Designing a nanobody against a CHAD domain-containing protein

How do you grip a helical surface where acidic side chains, a few arginines and exposed hydrophobic residues sit side by side? Covering the hydrophobic patches also takes water away from nearby charges, which then need new partners. That is the problem posed by our target, a CHAD domain-containing protein from Trichoderma.

The target sequence: MSTQPTAAALTDRFSRAYAVLRQKRLVYLREASALQRQTEDPWLVSRGLREVAYELVRVSERLLHLRELMRDCRVDCGVLGEDMESLTLEIEDDFVRLMREAGEVSRGRGAGTQVHHFFWFYGHA

Our starting binder, a 126-residue nanobody: QVQLVESGGGLVQAGGSLRLSCAASGRTDDISAMGWFRQAQGKEREFVATILSVLGITYYTNSVKGRFTISRDDATNTVYLQMNSLKPEDTAIYYCAAKGRGNRGSITRPEGYNYWGQGTQVTVSS

In silico complex, binder last:
């Protein structure tokens, strides 16, 4: 039976989509931790960490798309919007940290990978 | 640790444009977002716009969407607020603000920001 979603039903669907994305971030962070426990080839670890960092960027892209869908549906973003903002900032912190750690692993001690730009365009290039 | 210097405020007629600038210096690698708040006479400081440091995602308060644009120049660690179609209601002191990476407060609330500029006056006459 065809139904038009209510605002409450749309909010629930968006909350579930957000929860999936939050869980994906946690899974990727566990993968990064597992890579860092390896004692083998530092180049393999470094590459793996960079790959995880870019997968996190893809999660942030899906969060942006979700925000746009919520806006298009005129759903009250309230608390969910704040949660999505917070998760996006956490992903940015994760990205910077993982890229720094990847650089440290490949250089031995690392000079500290300073991301000299304080922003990247949303989405990956 | 982080210092913010605003410029570009002034007096403008309704319908006009102004561009605010905010240059960040010091530990700019600690900044997760930069943005603008404004405070009209007798009112609380309110969120205007912010831009995230890594992904460049922008957020705007509803009353400025379509009229104001936030942008940044990575080479100079400077954030801009282009204000078009200005209204008398936009009259306020505009503050640049920067969020530290450890701050868990909302990007739309002053408590979410660690570093503040001194403010620049924008006055829109009818």
């Amino acid at each position: 039976m065809s139904t038009q979603p209510t605002a409450a039903a749309l909010t629930d669907r968006f909350s579930r989509a957000y929860a999936v994305l939050r869980q994906k971030r946690l899974v990727y962070l566990r993968e990064a931790s597992a890579l860092q426990r390896q004692t083998e080839d530092p180049w393999l670890v470094s590459r793996g960490l960079r790959e995880v960092a870019y997968e996190l960027v893809r999660v942030s892209e899906r969060l942006l798309h979700l925000r746009e869908l919520m806006r298009d549906c005129r759903v009250d973003c309230g608390v969910l919007g704040e949660d999505m903002e917070s998760l996006t900032l956490e992903i940015e912190d994760d990205f910077v940290r993982l890229m720094r750690e990847a650089g440290e692993v490949s250089r031995g001690r690392g000079a500290g990978t300073q991301v000299h730009h304080f922003f990247w365009f949303y989405g990956h290039a | 640790q982080v210092q913010l210097v605003e410029s570009g405020g002034g007096l403008v007629q309704a319908g006009g444009s102004l561009r605010l600038s905010c240059a960040a210096s010091g530990r700019t690698d600690d900044i997760s977002a930069m943005g603008w708040f404004r405070q009209a006479q007798g009112k609380e400081r309110e969120f205007v716009a912010t831009i995230l440091s890594v992904l460049g995602i922008t957020y705007y308060t509803n009353s400025v969407k379509g009229r104001f644009t936030i942008s940044r120049d990575d080479a100079t660690n400077t954030v801009y607020l282009q204000m078009n179609s200005l209204k008398p209601e936009d009259t306020a002191i505009y503050y640049c603000a920067a969020k530290g990476r450890g701050n868990r407060g909302s990007i739309t609330r002053p408590e979410g920001y660690n570093y503040w500029g001194q403010g620049t006056q924008v006055t829109v006459s009818s």

Every structure and every verdict on binding here is computed, not measured. Numbering runs sequentially along each chain, without an antibody scheme. Mutations are always made in the running best binder, and I'll say so whenever a residue is the target's.

At the outset, the binder's CDR2 loop lies across target Leu64, Arg67 and Glu92, while CDR3 forms salt bridges to target Glu90 and Asp93. Several framework residues rest against target Phe118 and Phe119.

Step 1. It would seem that leucine in place of Ser32 leaves predicted affinity lower. This CDR1 serine only grazes target Leu89 and Glu92, and with leucine the model cannot place the binder reliably. Perhaps the larger side chain lacks room. We keep the starting design.

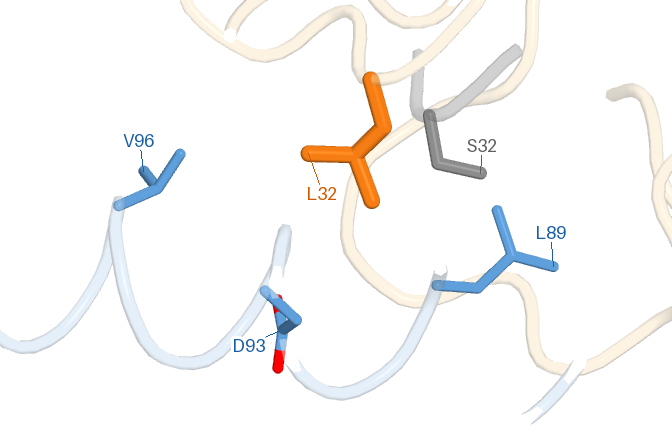
Leucine (orange) in place of Ser32 (gray), with target Leu89, Asp93 and Val96 in blue. In every panel, a dashed line is a polar contact in that particular model; the description keeps to bonds found in a majority of the models.

Step 2. With threonine in place of Leu55, predicted binding improves greatly. Both residues sit against target Glu92 and hydrogen-bond to it through the CDR2 backbone, but threonine adds a side-chain hydrogen bond. A hydroxyl suits a carboxylate, which plausibly explains the gain in this setting. This becomes the running best.

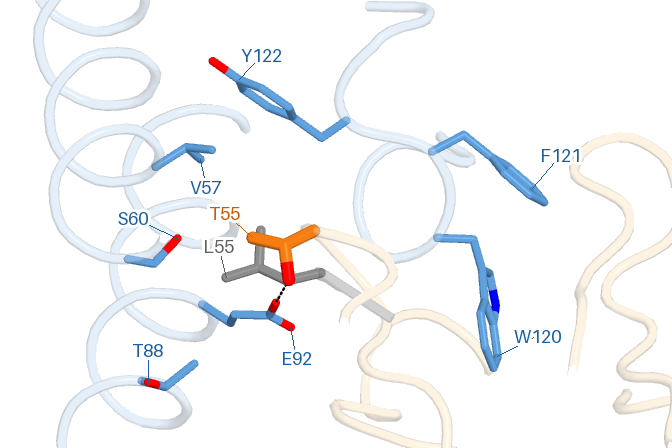
Threonine in place of Leu55, with target Val57, Ser60 and Glu92.

Step 3. From what the model says, putting asparagine in place of Ser53, aspartate in place of Gly56 and alanine in place of Tyr59 likely diminishes binding severely. In CDR2, Ser53 had a backbone hydrogen bond with target Trp120, and Tyr59 bonded to target Arg67. The variant has no dependable pose. Losing the tyrosine or bringing an acid near target Glu92 could each hurt, but we cannot separate the three mutations.

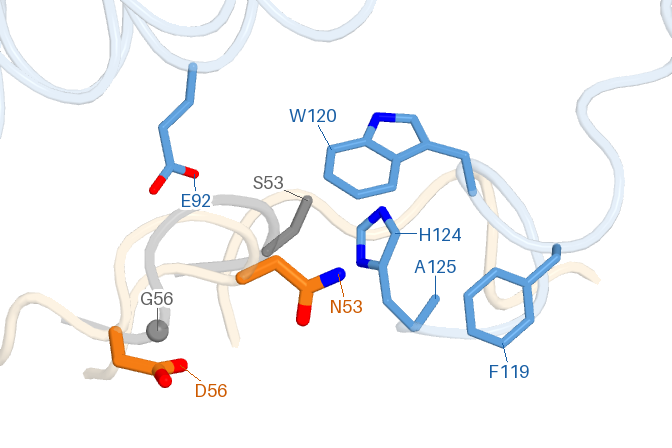
Asparagine in place of Ser53 and aspartate in place of Gly56, with target Glu92 and Trp120.

Step 4. I'd call lysine in place of Tyr59 a heavy loser for predicted binding. Tyrosine leans on target Arg67 and hydrogen-bonds to it, whereas lysine sets one positive charge beside another. We have probably traded attraction for repulsion, so tyrosine stays.

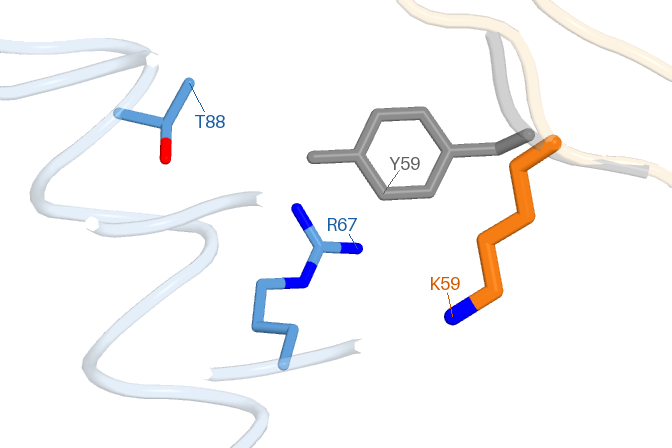
Lysine in place of Tyr59, with target Arg67 and Thr88.

Step 5. Predicted binding after putting valine in place of Met34, leucine in place of Thr55 and phenylalanine in place of Tyr113: sharply reduced, tentatively. Positions 34 and 113 make no lasting target contact before or after. Leucine reaches target Val57 but gives up the side-chain bond to target Glu92, and the binder shifts. That echoes step 2, though the other mutations may contribute indirectly.

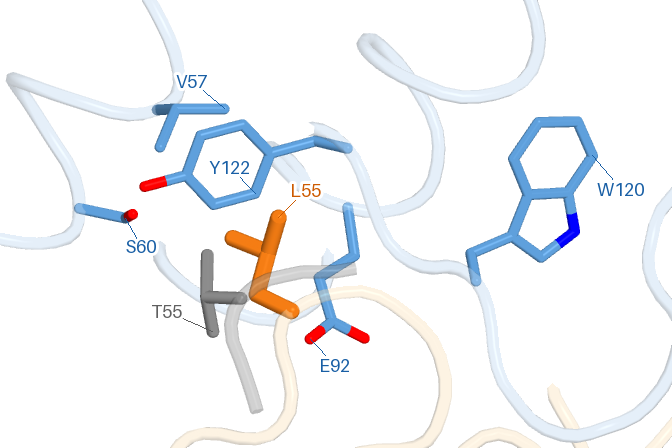
Leucine in place of Thr55, with target Val57, Ser60 and Glu92.

Step 6. It would seem that tyrosine in place of Arg104 leaves computed affinity higher. In the running best, this CDR3 arginine hardly reaches target Glu90. Tyrosine lies along target Ser86, Leu89, Glu90 and Asp93, bonding to that serine through its backbone and to that aspartate through its hydroxyl. A ring with a polar tip appears to suit this mixed patch, and we carry it forward.

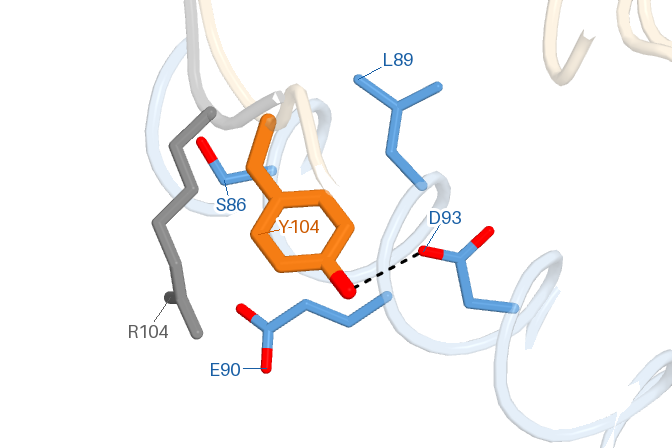
Tyrosine in place of Arg104, with target Ser86, Leu89, Glu90 and Asp93.

Step 7. With glutamate in place of Asp29, isoleucine in place of Thr55 and phenylalanine in place of Arg101, modelled binding weakens greatly. Position 29 has no stable contact either way. Isoleucine loses the hydroxyl bond to target Glu92, phenylalanine loses CDR3's salt bridge to target Asp93, and the pose moves. Depriving two neighbouring acids of partners is a likely cause.

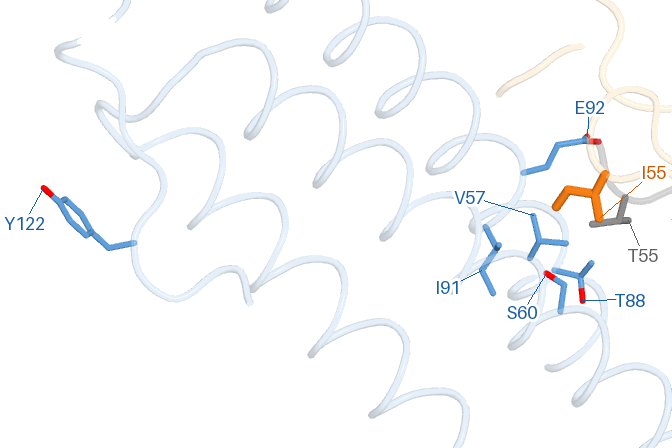
Isoleucine in place of Thr55, with target Val57, Ile91 and Glu92.

Step 8. From what the model says, aspartate in place of Leu52 likely diminishes binding by a wide margin. This CDR2 leucine rests on target Glu92, and the variant finds no convincing pose. I suspect repulsion between the two carboxylates, compounded by lost packing.

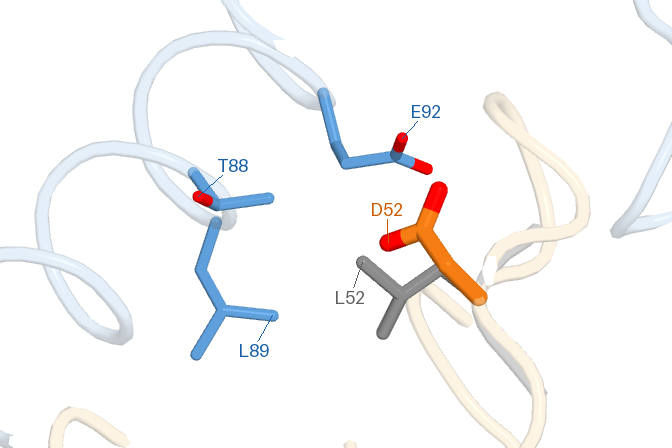
Aspartate in place of Leu52, overlaid on the earlier pose, with target Thr88, Leu89 and Glu92.

Step 9. I'd call the combination of leucine in place of Ser53, tyrosine in place of Asn103 and alanine in place of Gly105 a loser for predicted binding. Position 53 still touches target Trp120 but drops its backbone bond to target Glu92. The larger CDR3 residues merely brush target Leu89, as their predecessors did. The lost bond may be the cost, though no mutation is isolated.

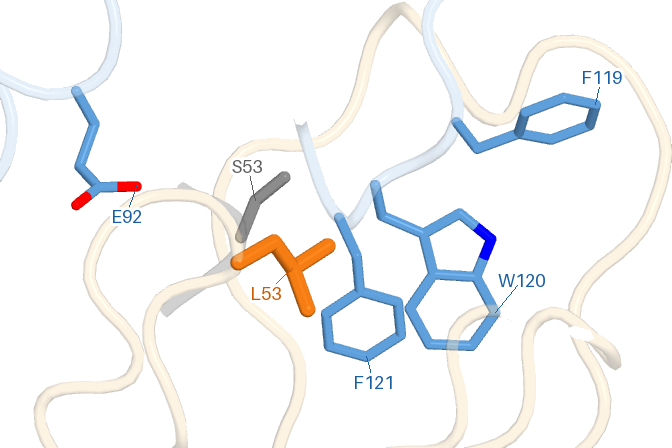
Leucine in place of Ser53, with target Glu92 and Trp120.

Step 10. Expected binding after putting lysine in place of Arg101: reduced, tentatively. Arginine forms a salt bridge with target Asp93 and contacts target Val96. Lysine keeps neither interaction and, in a shifted pose, sits near target Arg100. Positive charge alone seems insufficient; arginine's reach and broad guanidinium group probably matter.

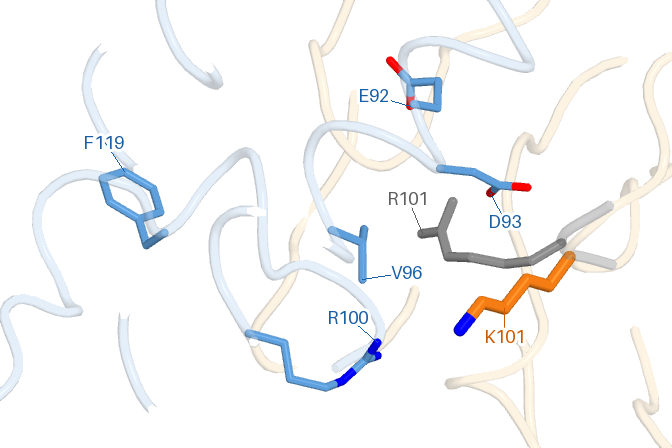
Lysine in place of Arg101, with target Asp93, Val96 and Arg100.

Step 11. It would seem that glutamine in place of Ile57, leucine in place of Ile107 and arginine in place of Thr108 together leave predicted affinity higher. In CDR2, glutamine stays against target Leu64 and adds a hydrogen bond to the backbone of target Ser60. In CDR3, leucine preserves packing against target Glu85 and Leu89, though a backbone bond goes. Arginine, where threonine had no steady partner, pairs with target Glu85 despite the nearby target Arg67. Either new polar contact could explain the gain, and all three mutations join the running best.

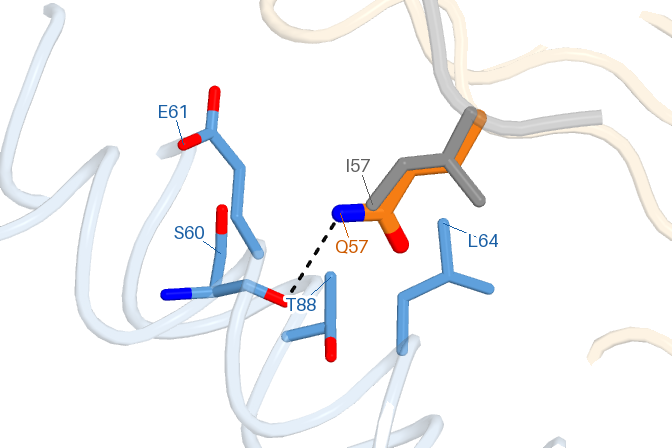
Glutamine in place of Ile57, with target Ser60, Glu61 and Leu64.

Step 12. With glycine in place of Asp29, glycine in place of Thr55 and alanine in place of Gly56, predicted binding weakens drastically. The mutations remove the side chains that paired with target Arg100 and Glu92, and no reliable pose remains. New glycines may also loosen CDR1 and CDR2, but that is conjecture.

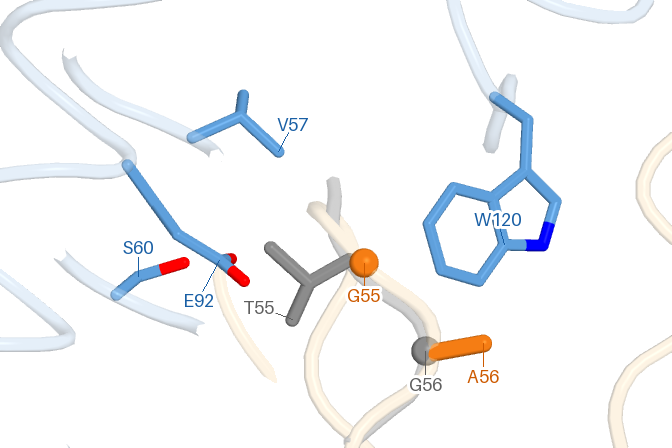
Glycine in place of Thr55 and alanine in place of Gly56, overlaid on the earlier pose, with target Val57 and Glu92.

Step 13. From what the model says, putting arginine in place of Tyr104, isoleucine in place of Leu107 and threonine in place of Arg108 likely diminishes binding. This restores the original CDR3. Packing at 107 survives, but the tyrosine's contacts vanish, as do the salt bridges from Arg108 to target Glu85 and from Arg109 to target Glu82. The CDR3 mutations appear useful as a group, so they stay.

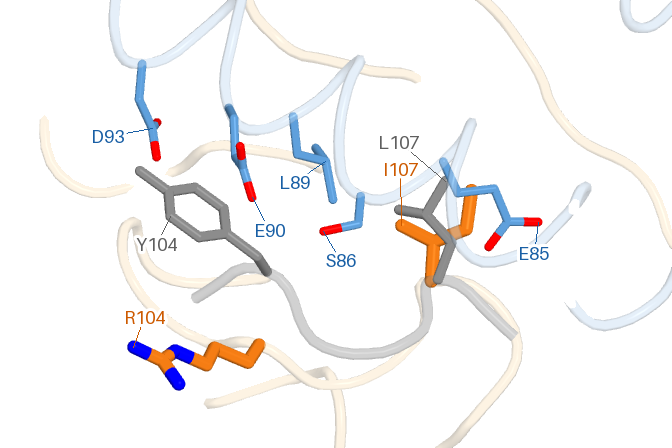
Arginine in place of Tyr104 and isoleucine in place of Leu107, with target Glu85, Leu89 and Asp93.

Step 14. I'd call the combination of aspartate in place of Ser106, phenylalanine in place of Leu107 and proline in place of Arg108 a loser for modelled binding. Phenylalanine covers the same residues as leucine. Aspartate, however, brings negative charge beside target Glu82 and Glu85, while proline removes the salt bridge to the latter. Poorer charge matching is the likeliest explanation.

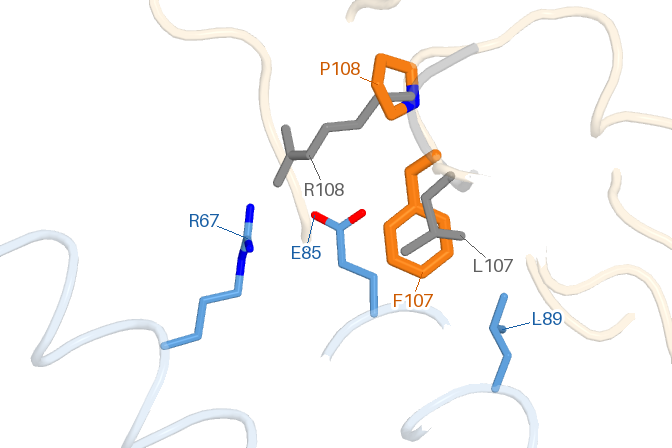
Phenylalanine in place of Leu107 and proline in place of Arg108, with target Arg67, Glu85 and Leu89.

Step 15. Computed binding after putting lysine in place of Gly56 and aspartate in place of Asn114: about unchanged, tentatively. Neither original residue holds on to the target. The pose shifts, but lysine only skims target Glu92, and the CDR3 aspartate finds no partner. We keep neither.

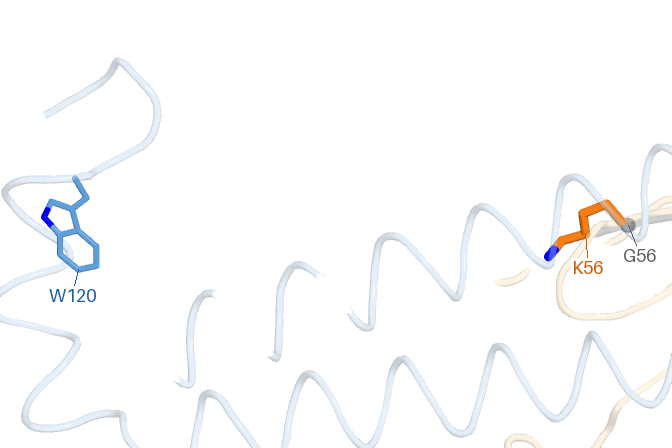
Lysine in place of Gly56, with target Trp120.

Step 16. It would seem that tryptophan in place of Gly56 leaves predicted affinity roughly where it was. Even this large ring makes only glancing contact with target Glu92, which suggests that position 56 has room to spare and little to grip. The running best stands.

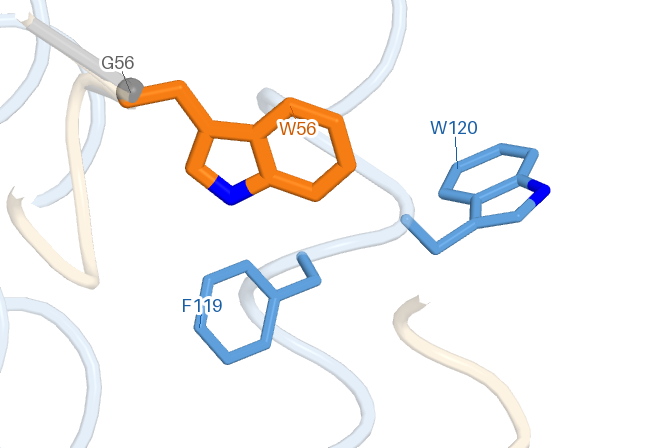
Tryptophan in place of Gly56, with target Phe119 and Trp120.

Step 17. With leucine in place of Thr55 and lysine in place of Gly56, predicted binding improves. Leucine loses the hydroxyl bond but keeps the backbone bond to target Glu92, and it settles against target Val57 and Ile91. Lysine has no lasting contact. As the binder shifts, Arg101 gains a salt bridge to target Glu92. That substitute partner may be why leucine succeeds here after trailing threonine in steps 2 and 5, although the contacts don't reveal lysine's role. Both mutations are carried forward.

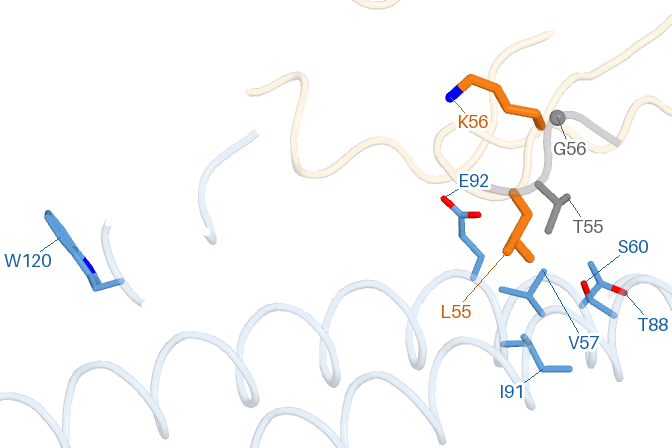
Leucine in place of Thr55 and lysine in place of Gly56, with target Val57, Ile91 and Glu92.

Step 18. From what the model says, arginine in place of Tyr104 likely has little effect on binding. Tyrosine's contacts with target Leu89, Glu90 and Asp93 disappear, and arginine makes no steady ones. Gains elsewhere, including a salt bridge from Asp29 to target Arg100, may compensate. We keep tyrosine, but its advantage in step 6 appears to depend on context.

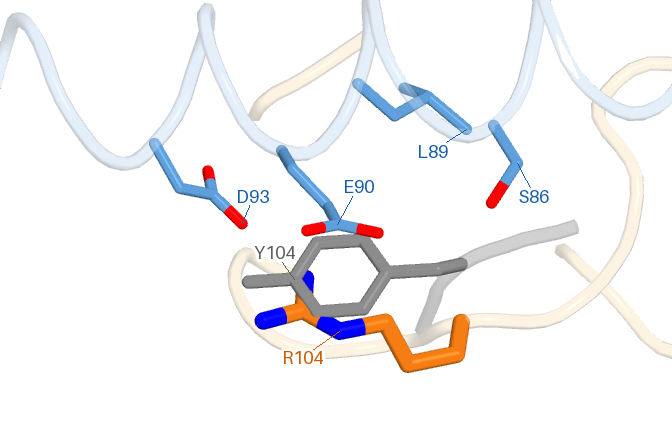
Arginine in place of Tyr104, with target Ser86, Leu89, Glu90 and Asp93.

The overall best is the design from step 17, which has a confidently modelled interface and is predicted to bind far better than the start. It carries Lys56, Gln57, Tyr104, Leu107 and Arg108, with position 55 back at its original leucine.

Its sequence: QVQLVESGGGLVQAGGSLRLSCAASGRTDDISAMGWFRQAQGKEREFVATILSVLKQTYYTNSVKGRFTISRDDATNTVYLQMNSLKPEDTAIYYCAAKGRGNYGSLRRPEGYNYWGQGTQVTVSS

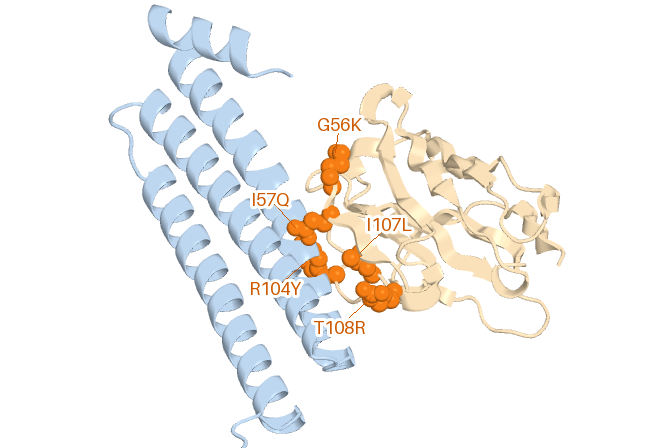
The final complex, with the target pale blue, the binder pale orange and side chains that differ from the start as orange spheres.

So what does this target want? In CDR2, the predictions favor backbone hydrogen bonds from Val54 and Leu55 to target Glu92, with those hydrophobic side chains covering target Val57, Ile91, Phe95 and Val96. They also seem to favor a side-chain partner for that glutamate, whether from threonine at 55 or from Arg101. Nearby, Gln57 combines hydrogen bonding to target Ser60 with packing against target Leu64.

In CDR3, they favor arginines facing acids: Arg101 at target Glu92 and Asp93, Arg108 at target Glu85, and Arg109 at target Glu82. A hydrophobic residue at 107 covers target Leu89, as does tyrosine at 104, which helps in one setting and is dispensable in another.

The predictions argue against acids at 52 or 106, lysine at 59 or 101, and leucine at 32, though the case against the acid at 106 comes from combined mutations. Position 56 tolerates large side chains. Above all, they favor adding hydrophobic contact while the target's neighbouring acids keep their polar partners.